Researcher: What stands out at this site is an arginine, the very last residue of the target chain, which offers a binder both a positive charge and a long side chain to lie against. The target is a pyridoxal phosphate-dependent enzyme of the aminotransferase class I/II fold, from Bradyrhizobium. Here are the sequences, numbered straight along each chain.

Target: MLTGDQSFVGETVATYRARRDRTLARINAIPGLSCRPPDGAFYLYVNCAGLIGRMTLAGTRLESDSDVVMHLLEAAGVAVVQGTAYGLSPFFRASIATSQSALDEGTDRIARAVAELR
Starting antibody, heavy then light chain: VH: EVQLVESGGGVVQPGGSLRLSCAASGFDFDEYSMSWIRQAPGKGLEWVSGITALRGLKYYRDSVKGRFTISRDNSRKTLYLQMNSLRAEDTAVYYCARVDLGPDHGYTLDYWGQGTTVTVSS VL: DIVMTQTPLSLPVTPGEPASISCRSNQDLTGYGDNAFLEWYLQKPGQSPRLLIYKASERFSGVPDRFSGSGAGTDFTLRISRVEAEDVGVYYCMQNLIVPFTFGQGTKVDIK

The predicted pose of the binder on its target:
């Protein structure tokens, strides 16, 4: 992998911007989630306040972003970082430093896990 | 068109085992959660078990927990119910059903198979 | 477990006249966004059950508009505005708020 090539650096930046923009739009289409455009290139900080108070199929009520993160892990197999761990509640942090196909699958999984909530 | 076909029913003594199968066609099987529902002779419907599409999370009614195991094989488009330690009260027609899950739909049993009969008699 | 109670258990009907079936739960079935997690199913003689109504009031695809559902919270009603001979069978309500999902006892609708 080469570094220092201006065309390679520009293409890499454009790729991350495209991933960010597409993933941001898909997250904002999920009822109960919202996300502002991030200042940085590699993370989305997703507001999950709209999921607080909903219940899982098993009857467990989500009372915190930690509960939301656990639900996403259990129901969707998606690992994100709860906002409580870094002092920003009720949010979770999602990495966008991966392929577009992995991001699309991850956001589809999140949407389906949210659809399970009552 | 959506089709669900159950098989594997039969007559078994108390304490015995059976494995039910539900062959699915006409839809993208691995995108849908699935459930088993049963109906004892002359009685109403009873939800038995469900399995989620996304992570294969399994749910059971209390009376079958530890005795029944729901599973799925997405490559064969088939849902299974392994029934162990069968009791007389498990005698029923067993239906498989497709689950339509969405923000507006909940957990809806939108298509059902024809059923397969399980008889547990001494 | 959430207990679902249907009344009546037997409902003789005259074709052309309306019919109503009541379903009550022992717990509030209201979820997010005021959605009601209550469904209605029909099992015609010799057939598998079929979905009629979801979210208490939404007709499933292909269900005639003479079927309507209403209610919220713990009290729900299925109404058939003009009963036809093909409507005979056993009607079940089901809660799908939390597992285990549970059905009412069924209401057998027959022609007088």
């Amino acid at each position: 992998m080469l570094t220092g090539d201006q065309s390679f650096v520009g293409e890499t930046v454009a790729t991350y911007r495209a991933r960010r923009d597409r993933t941001l739009a898909r997250i904002n289409a999920i009822p109960g989630l919202s996300c502002r455009p991030p200042d940085g290139a590699f993370y989305l900080y997703v507001n999950c306040a709209g999921l607080i108070g909903r219940m899982t199929l098993a009857g467990t009520r989500l009372e915190s972003d930690s509960d939301v993160v656990m639900h996403l892990l259990e129901a969707a197999g998606v690992a994100v970082v709860q906002g409580t761990a870094y002092g920003l509640s009720p949010f979770f942090r999602a990495s966008i430093a991966t392929s577009q196909s992995a991001l699309d699958e991850g956001t589809d999984r999140i949407a389906r896990a949210v659809a399970e909530l009552r | 068109e959506v089709q669900l076909v159950e098989s594997g029913g039969g007559v078994v003594q108390p304490g015995g085992s059976l494995r039910l199968s539900c062959a699915a066609s006409g839809f993208d099987f691995d995108e849908y959660s699935m459930s088993w529902i049963r109906q004892a002779p002359g009685k109403g419907l009873e939800w038995v078990s469900g399995i989620t599409a996304l992570r294969g999370l399994k749910y059971y009614r209390d009376s079958v927990k530890g005795r029944f195991t729901i599973s799925r094989d997405n490559s064969r488009k088939t849902l299974y119910l392994q029934m162990n330690s069968l009791r007389a009260e498990d005698t029923a027609v067993y239906y498989c059903a497709r689950v339509d899950l969405g923000p507006d739909h909940g957990y809806t049993l939108d298509y059902w198979g024809q059923g397969t009969t399980v008889t547990v008699s001494s | 477990d959430i207990v679902m109670t249907q009344t009546p258990l037997s409902l003789p009907v005259t074709p052309g006249e309306p019919a109503s079936i009541s379903c009550r739960s022992n717990q509030d079935l209201t979820g997010y966004g005021d959605n009601a997690f209550l469904e209605w199913y029909l099992q015609k003689p010799g057939q598998s059950p079929r979905l009629l109504i979801y979210k208490a009031s939404e007709r499933f695809s292909g269900v005639p508009d003479r079927f309507s559902g209403s209610g919220a919270g713990t009290d729900f009603t299925l109404r058939i505005s003009r009963v036809e001979a093909e409507d005979v069978g056993v009607y079940y309500c089901m809660q799908n708020l939390i597992v285990p999902f549970t059905f009412g006892q069924g209401t057998k609708v027959d022609i007088k």

How does the starting design hold that arginine?

Modeller: Mostly with its light chain. In the model, light Y32, F37 and L97 all lie against target R118, and the backbones of N96 and L97 hydrogen-bond to it. Light V99 pairs backbone to backbone with target L57. The heavy chain covers the neighbouring helices: L54 and R55 sit by target A75 and A76, and the backbone of E31 bonds to target R112. Keep in mind that the structures and the binding verdicts are all computed estimates; nothing here is measured.

Researcher: Start with heavy R55 in CDR-H2, whose side chain hydrogen-bonds to the backbone of target E74 and lies over A75, A76 and G77. When you have a moment, I would like to know how the R55Y variant compares with the baseline in its affinity for the target.

Modeller: It is predicted to fall short of the baseline, which stays as it is. Y55 still covers A75, A76 and G77 and also touches E74, but the hydrogen bond to E74's backbone is gone. The likely reason is that the tyrosine's added contact doesn't repay that lost polar bond.

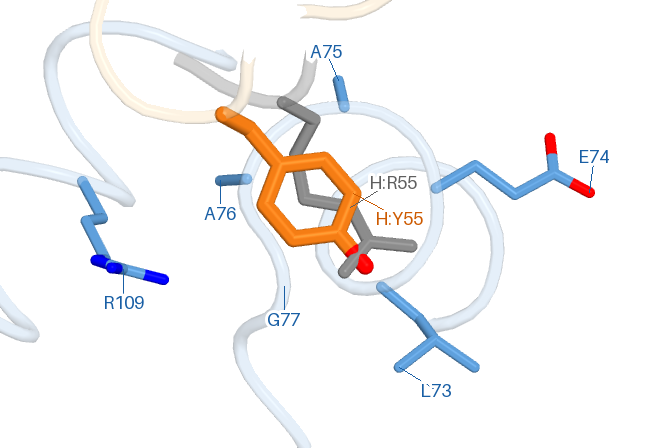
Heavy R55Y, with the old side chain in gray, the new one in orange and target residues L73, E74, A75, A76, G77 and R109 in blue. In every panel, a dashed line is a polar contact in that particular model; the text follows the consensus of the predictions, so the two can differ.

Researcher: Now two mutations together in the same loop: heavy R55L and L57N. L57 hardly contacts the target in the baseline. Choose one label for the pair: beneficial, detrimental, or neutral.

Modeller: Beneficial, by prediction, so both mutations are carried into the new baseline. L55 keeps its contact with target A75 and A76, while the side chain of N57 takes over the hydrogen bond to E74's backbone. Perhaps the pair works by dividing the labour: a greasy side chain for the alanines, a polar one for the exposed backbone. This variant alone can't say which mutation matters more.

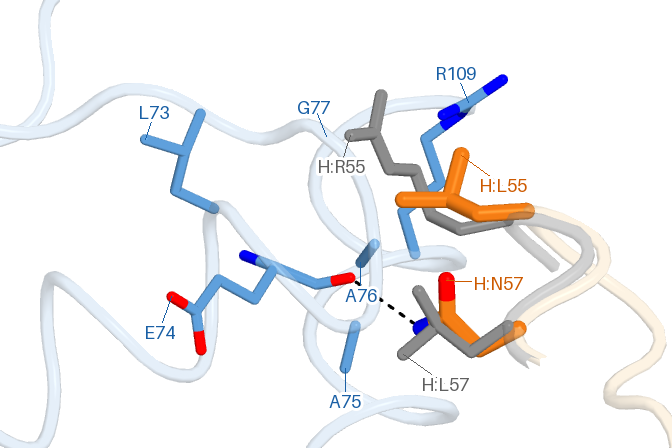
Heavy R55L and L57N beside target residues L73, E74, A75, A76, G77 and R109.

Researcher: Next, heavy Y107 in CDR-H3, which rests on target L57. Is the Y107D variant a weaker or stronger partner for the target?

Modeller: Apparently neither; the model puts it about level, and the baseline stands. D107 gives up the tyrosine's contact with L57 and forms a salt bridge with target R118. Light V99 now touches L57, while light Y32 no longer lies against R118. A plausible reading is that the new charge pairing roughly pays for the lost contacts.

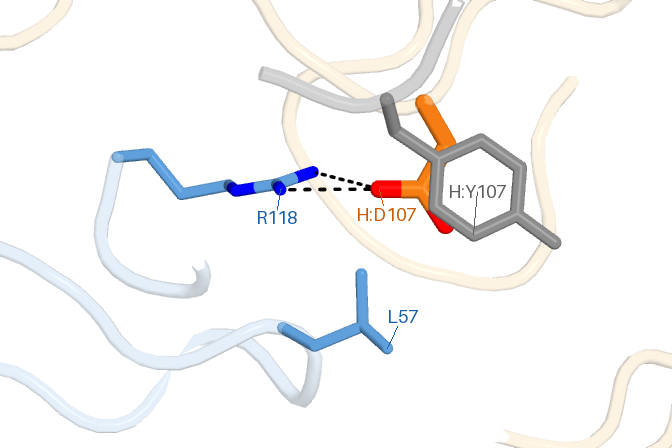
Heavy Y107D beside target residues L57 and R118.

Researcher: Staying in CDR-H3, take heavy P103L with G106M. P103 is only near target P31, and G106 only near A115 and R118. Does the pair reduce the binder's affinity for the target?

Modeller: No, predicted affinity seems steady, and the baseline is unchanged. L103 now reaches target P31 and A115, and the backbone of M106 hydrogen-bonds to R118. Those look like gains, yet the prediction doesn't reward them, and the contacts don't show why.

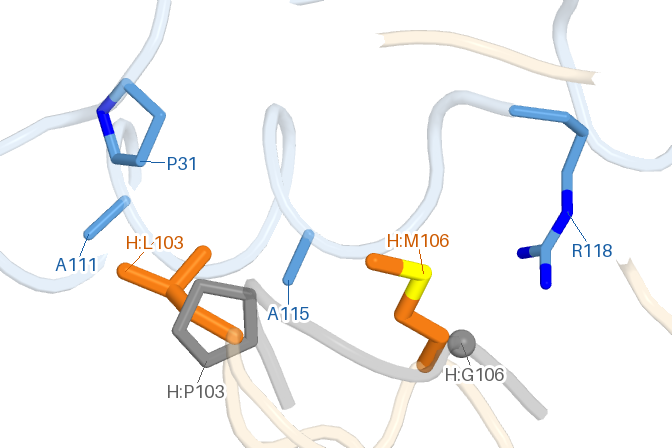
Heavy P103L and G106M beside target residues P31, A111, A115 and R118.

Researcher: Back to heavy Y107, this time with a rigid residue: Y107P. How does that variant compare with the baseline in its affinity for the target?

Modeller: It falls far short in the prediction, so Y107 stays. The contacts only partly account for so large a drop: P107 still touches target L57, though light F101 loses its own contact there. Losing the aromatic ring can't be the whole story, since aspartate at this position comes out level. Proline's stiff backbone may disturb the loop, but that is a guess.

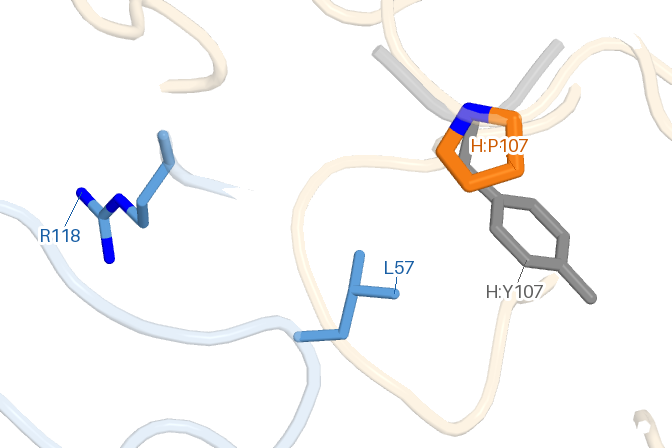
Heavy Y107P beside target residues L57 and R118.

Researcher: The baseline has N57 in the heavy chain, bonded through its side chain to the backbone of target E74. Consider N57L, which leaves L55 in place. Beneficial, detrimental, or neutral?

Modeller: Detrimental, as modelled, and N57 is kept. L57 loses the hydrogen bond and comes only marginally near E74 and A75. Leucine has no polar group to offer the backbone, which probably explains the loss. Because this variant changes nothing else, it also shows that N57 matters to the earlier pair.

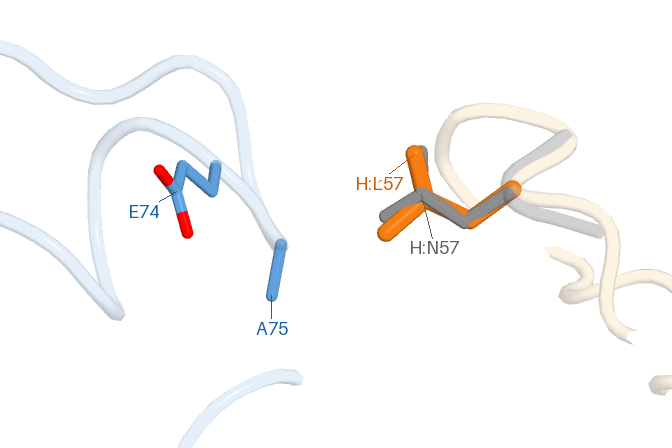
Heavy N57L beside target residues E74 and A75.

Researcher: Over to light CDR-L1, where G31 sits close to target R118 without really engaging it. An acid might suit an arginine. Is the G31D variant a weaker or stronger partner for the target?

Modeller: Weaker, it appears from the prediction, and the baseline holds. D31 does lie against R118, but the model shows no salt bridge. Meanwhile its neighbour, light Y32, loses both its backbone-to-backbone hydrogen bond with R118 and its side-chain contact there. The new side chain probably costs more by displacing Y32 than it earns itself.

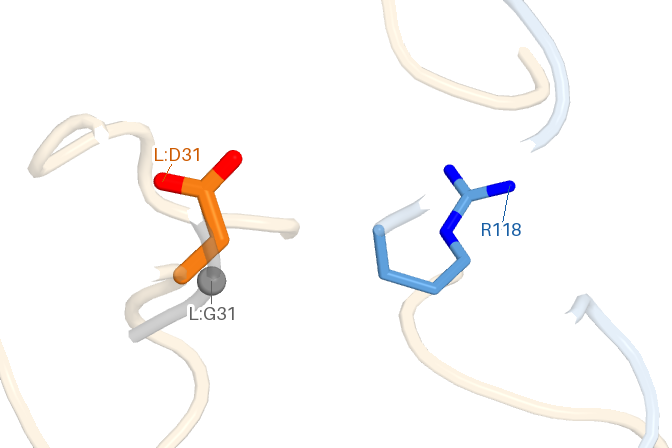
Light G31D beside target residue R118.

Researcher: Here is a pair that spans both chains: heavy Y107F and light F37L. Y107 rests on target L57 and F37 on target R118. Does the pair reduce the binder's affinity for the target?

Modeller: Yes, predicted affinity seems to decrease, so neither mutation is kept. F107 holds on to L57 and adds target E116, and L37 still touches R118. The losses come from elsewhere in the light chain: Y32 leaves R118 and I98 leaves target G59. Leucine is smaller than phenylalanine and has no ring, so it may support the R118 side less well, but the pair doesn't separate the two effects.

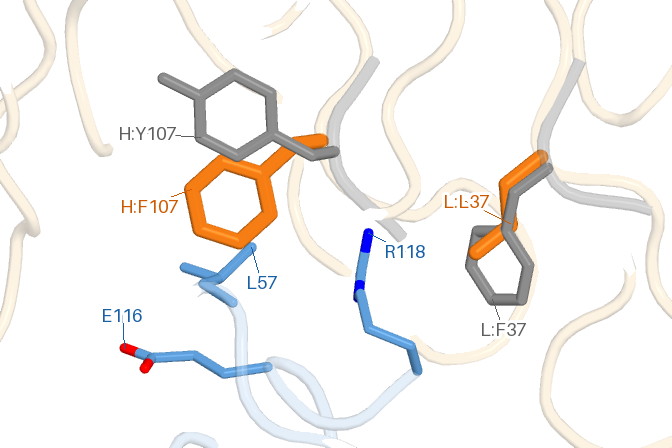
Heavy Y107F and light F37L beside target residues L57, E116 and R118.

Researcher: Heavy D30 in CDR-H1 lies at the edge, just within reach of target R112. How does the D30W variant compare with the baseline in its affinity for the target?

Modeller: It matches the baseline closely in the prediction, and the baseline stays. W30 comes no nearer to R112 in any useful way than D30 does. Even a large aromatic side chain probably counts for little where it finds no real surface to cover.

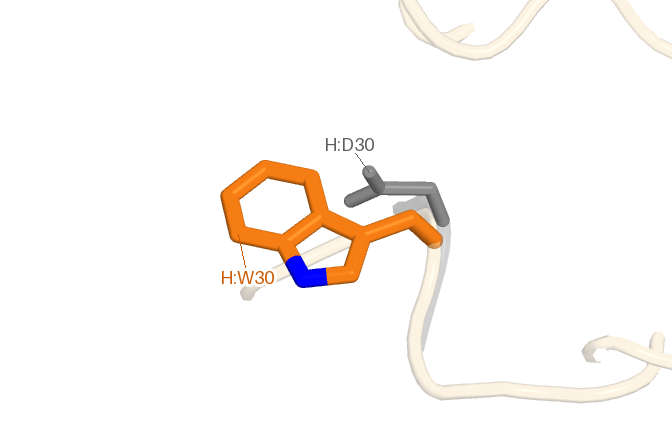
Heavy D30W, at a position with no target residue close enough to be drawn.

Researcher: Heavy L55 covers target A75 and A76. Try something much bigger there, L55W, together with light F37L. Beneficial, detrimental, or neutral?

Modeller: Strongly detrimental, according to the model, and the baseline keeps L55 and F37. W55 actually touches more of the target, adding G77 and R109. Yet around R118, light Y32 loses its side-chain contact and light L97 its backbone hydrogen bond. The drop may therefore owe more to the weakened grip on R118 than to anything near W55, though with two mutations the blame can't be assigned.

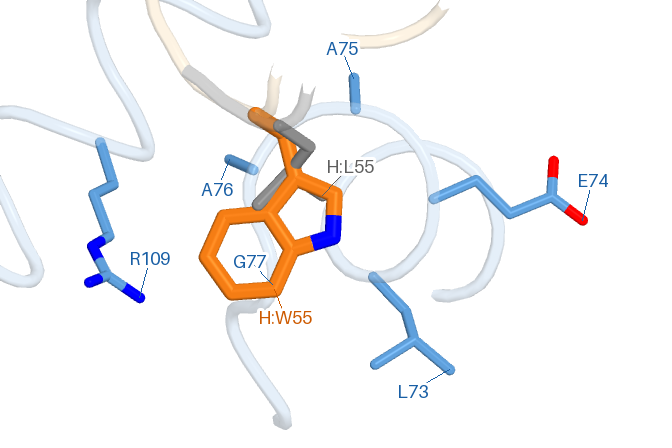
Heavy L55W, made together with light F37L, beside target residues L73, E74, A75, A76, G77 and R109.

Researcher: Light Y32 keeps coming up. It contacts target R54, L117 and R118, and its backbone pairs with that of R118. Is the Y32F variant, which only removes the hydroxyl, a weaker or stronger partner for the target?

Modeller: Apparently neither, in the prediction; the baseline is unchanged. F32 keeps the backbone pairing and the contacts with R54 and R118, losing only L117. The hydroxyl makes no hydrogen bond to the target in the model, which likely explains why it can go.

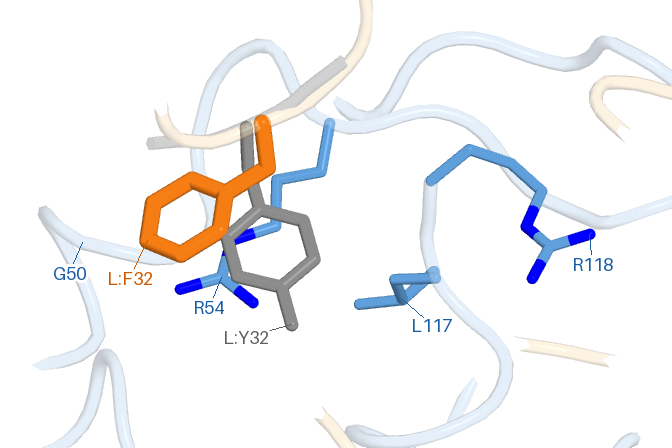
Light Y32F beside target residues G50, R54, L117 and R118.

Researcher: Then a bolder change at the same place: light Y32R, which brings a positive charge near target R54 and R118. Does it reduce the binder's affinity for the target?

Modeller: No, predicted affinity seems to increase, and Y32R joins the baseline. The side chain of R32 hydrogen-bonds to the backbones of target A115 and L117, still lies along R54 and R118, and keeps the backbone pairing. There are costs: like charges sit close at R118, light L97 loses its backbone hydrogen bond there, and light F101 leaves L57. The new polar bonds presumably outweigh them.

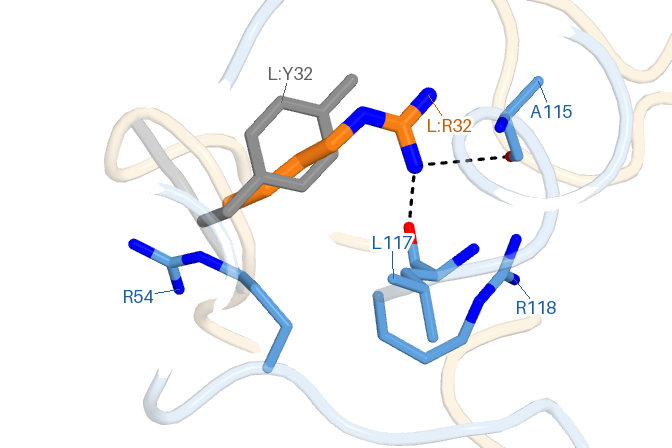
Light Y32R beside target residues R54, A115, L117 and R118.

Researcher: With two target arginines nearby, what about reversing that charge? Take light R32E with V99Y, where V99 pairs backbone to backbone with target L57. How does the pair compare with the baseline in affinity for the target?

Modeller: It is predicted to fall short, so R32 and V99 remain. E32 keeps its backbone pairing with R118 and touches R54, but loses the side-chain hydrogen bonds to A115 and L117, and no salt bridge appears. Y99 keeps its own backbone bond and adds contact with L57. The lost polar bonds are the likeliest cause, but V99Y can't be cleared.

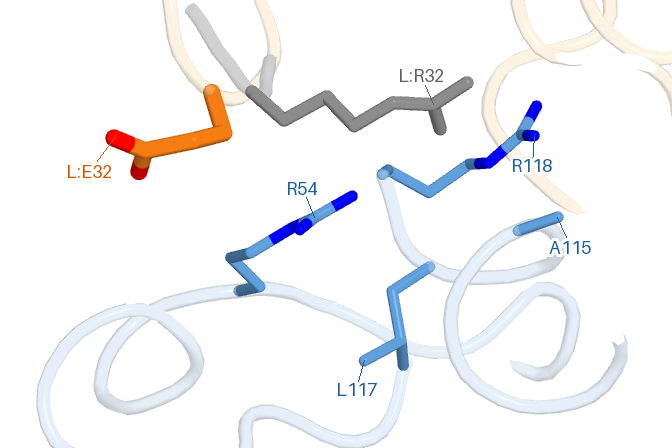
Light R32E, made together with V99Y, beside target residues R54, A115, L117 and R118.

Researcher: In the baseline, heavy G106 hydrogen-bonds to target R118 through its backbone. Put a side chain on it: G106L. Beneficial, detrimental, or neutral?

Modeller: Neutral, by prediction, and G106 stays. The backbone hydrogen bond survives, as one might expect of a bond that doesn't use the side chain. Light L97 loses its contact with R118, at no visible cost.

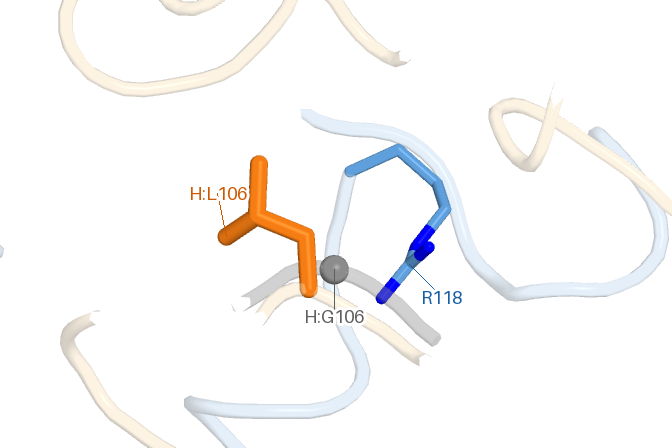
Heavy G106L beside target residue R118.

Researcher: Light F37 has so far changed only alongside other mutations. Take F37I by itself. Is that variant a weaker or stronger partner for the target?

Modeller: Much weaker, it appears from the model, and F37 is retained. I37 has no steady contact with the target. Light R32 also stops lying against R118, and heavy G106 loses its backbone bond there; heavy Y107 gains only a contact with L57. Isoleucine lacks the flat ring that rests on the arginine, which probably starts the loss.

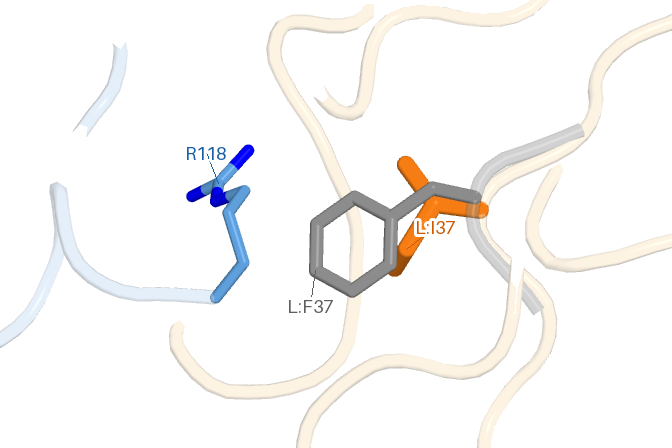
Light F37I beside target residue R118.

Researcher: So which design stands at the end, and how does it differ from the start?

Modeller: The best is the baseline carrying heavy R55L and L57N and light Y32R. It is predicted to bind far better than the starting antibody, though whether it binds at all is unknown.

Final design, heavy then light chain: VH: EVQLVESGGGVVQPGGSLRLSCAASGFDFDEYSMSWIRQAPGKGLEWVSGITALLGNKYYRDSVKGRFTISRDNSRKTLYLQMNSLRAEDTAVYYCARVDLGPDHGYTLDYWGQGTTVTVSS VL: DIVMTQTPLSLPVTPGEPASISCRSNQDLTGRGDNAFLEWYLQKPGQSPRLLIYKASERFSGVPDRFSGSGAGTDFTLRISRVEAEDVGVYYCMQNLIVPFTFGQGTKVDIK

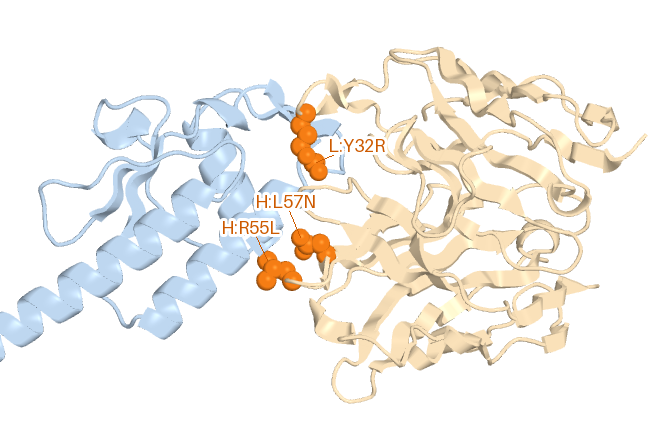
The whole final complex, with the target in pale blue, the binder in pale orange and the side chains that differ from the start as orange spheres.

Researcher: What does this target want from a binder?

Modeller: The predictions favor a firm hold on R118 above all. Keep an aromatic ring at light 37: isoleucine alone is far worse, and leucine appears only in losing pairs. At light 32, favor arginine, whose long polar side chain reaches the backbones of A115 and L117; tyrosine and phenylalanine are interchangeable but poorer, and glutamate loses in a pair. Leave light G31 small.

On the heavy chain, favor asparagine at 57 to bond with E74's backbone; leucine there is worse. Leucine at 55 suits the alanines in the best design, but its own share is untested, and tryptophan fails only in company with F37L. At 107, tyrosine and aspartate both serve, while proline is to be avoided. Heavy 30 and 106 tolerate change without rewarding it, as does 103 in its one paired test.

The broader lesson is that extra contact isn't enough. The predictions favor polar side chains where target backbone is open to bonding, and they penalize mutations that loosen the grip on R118.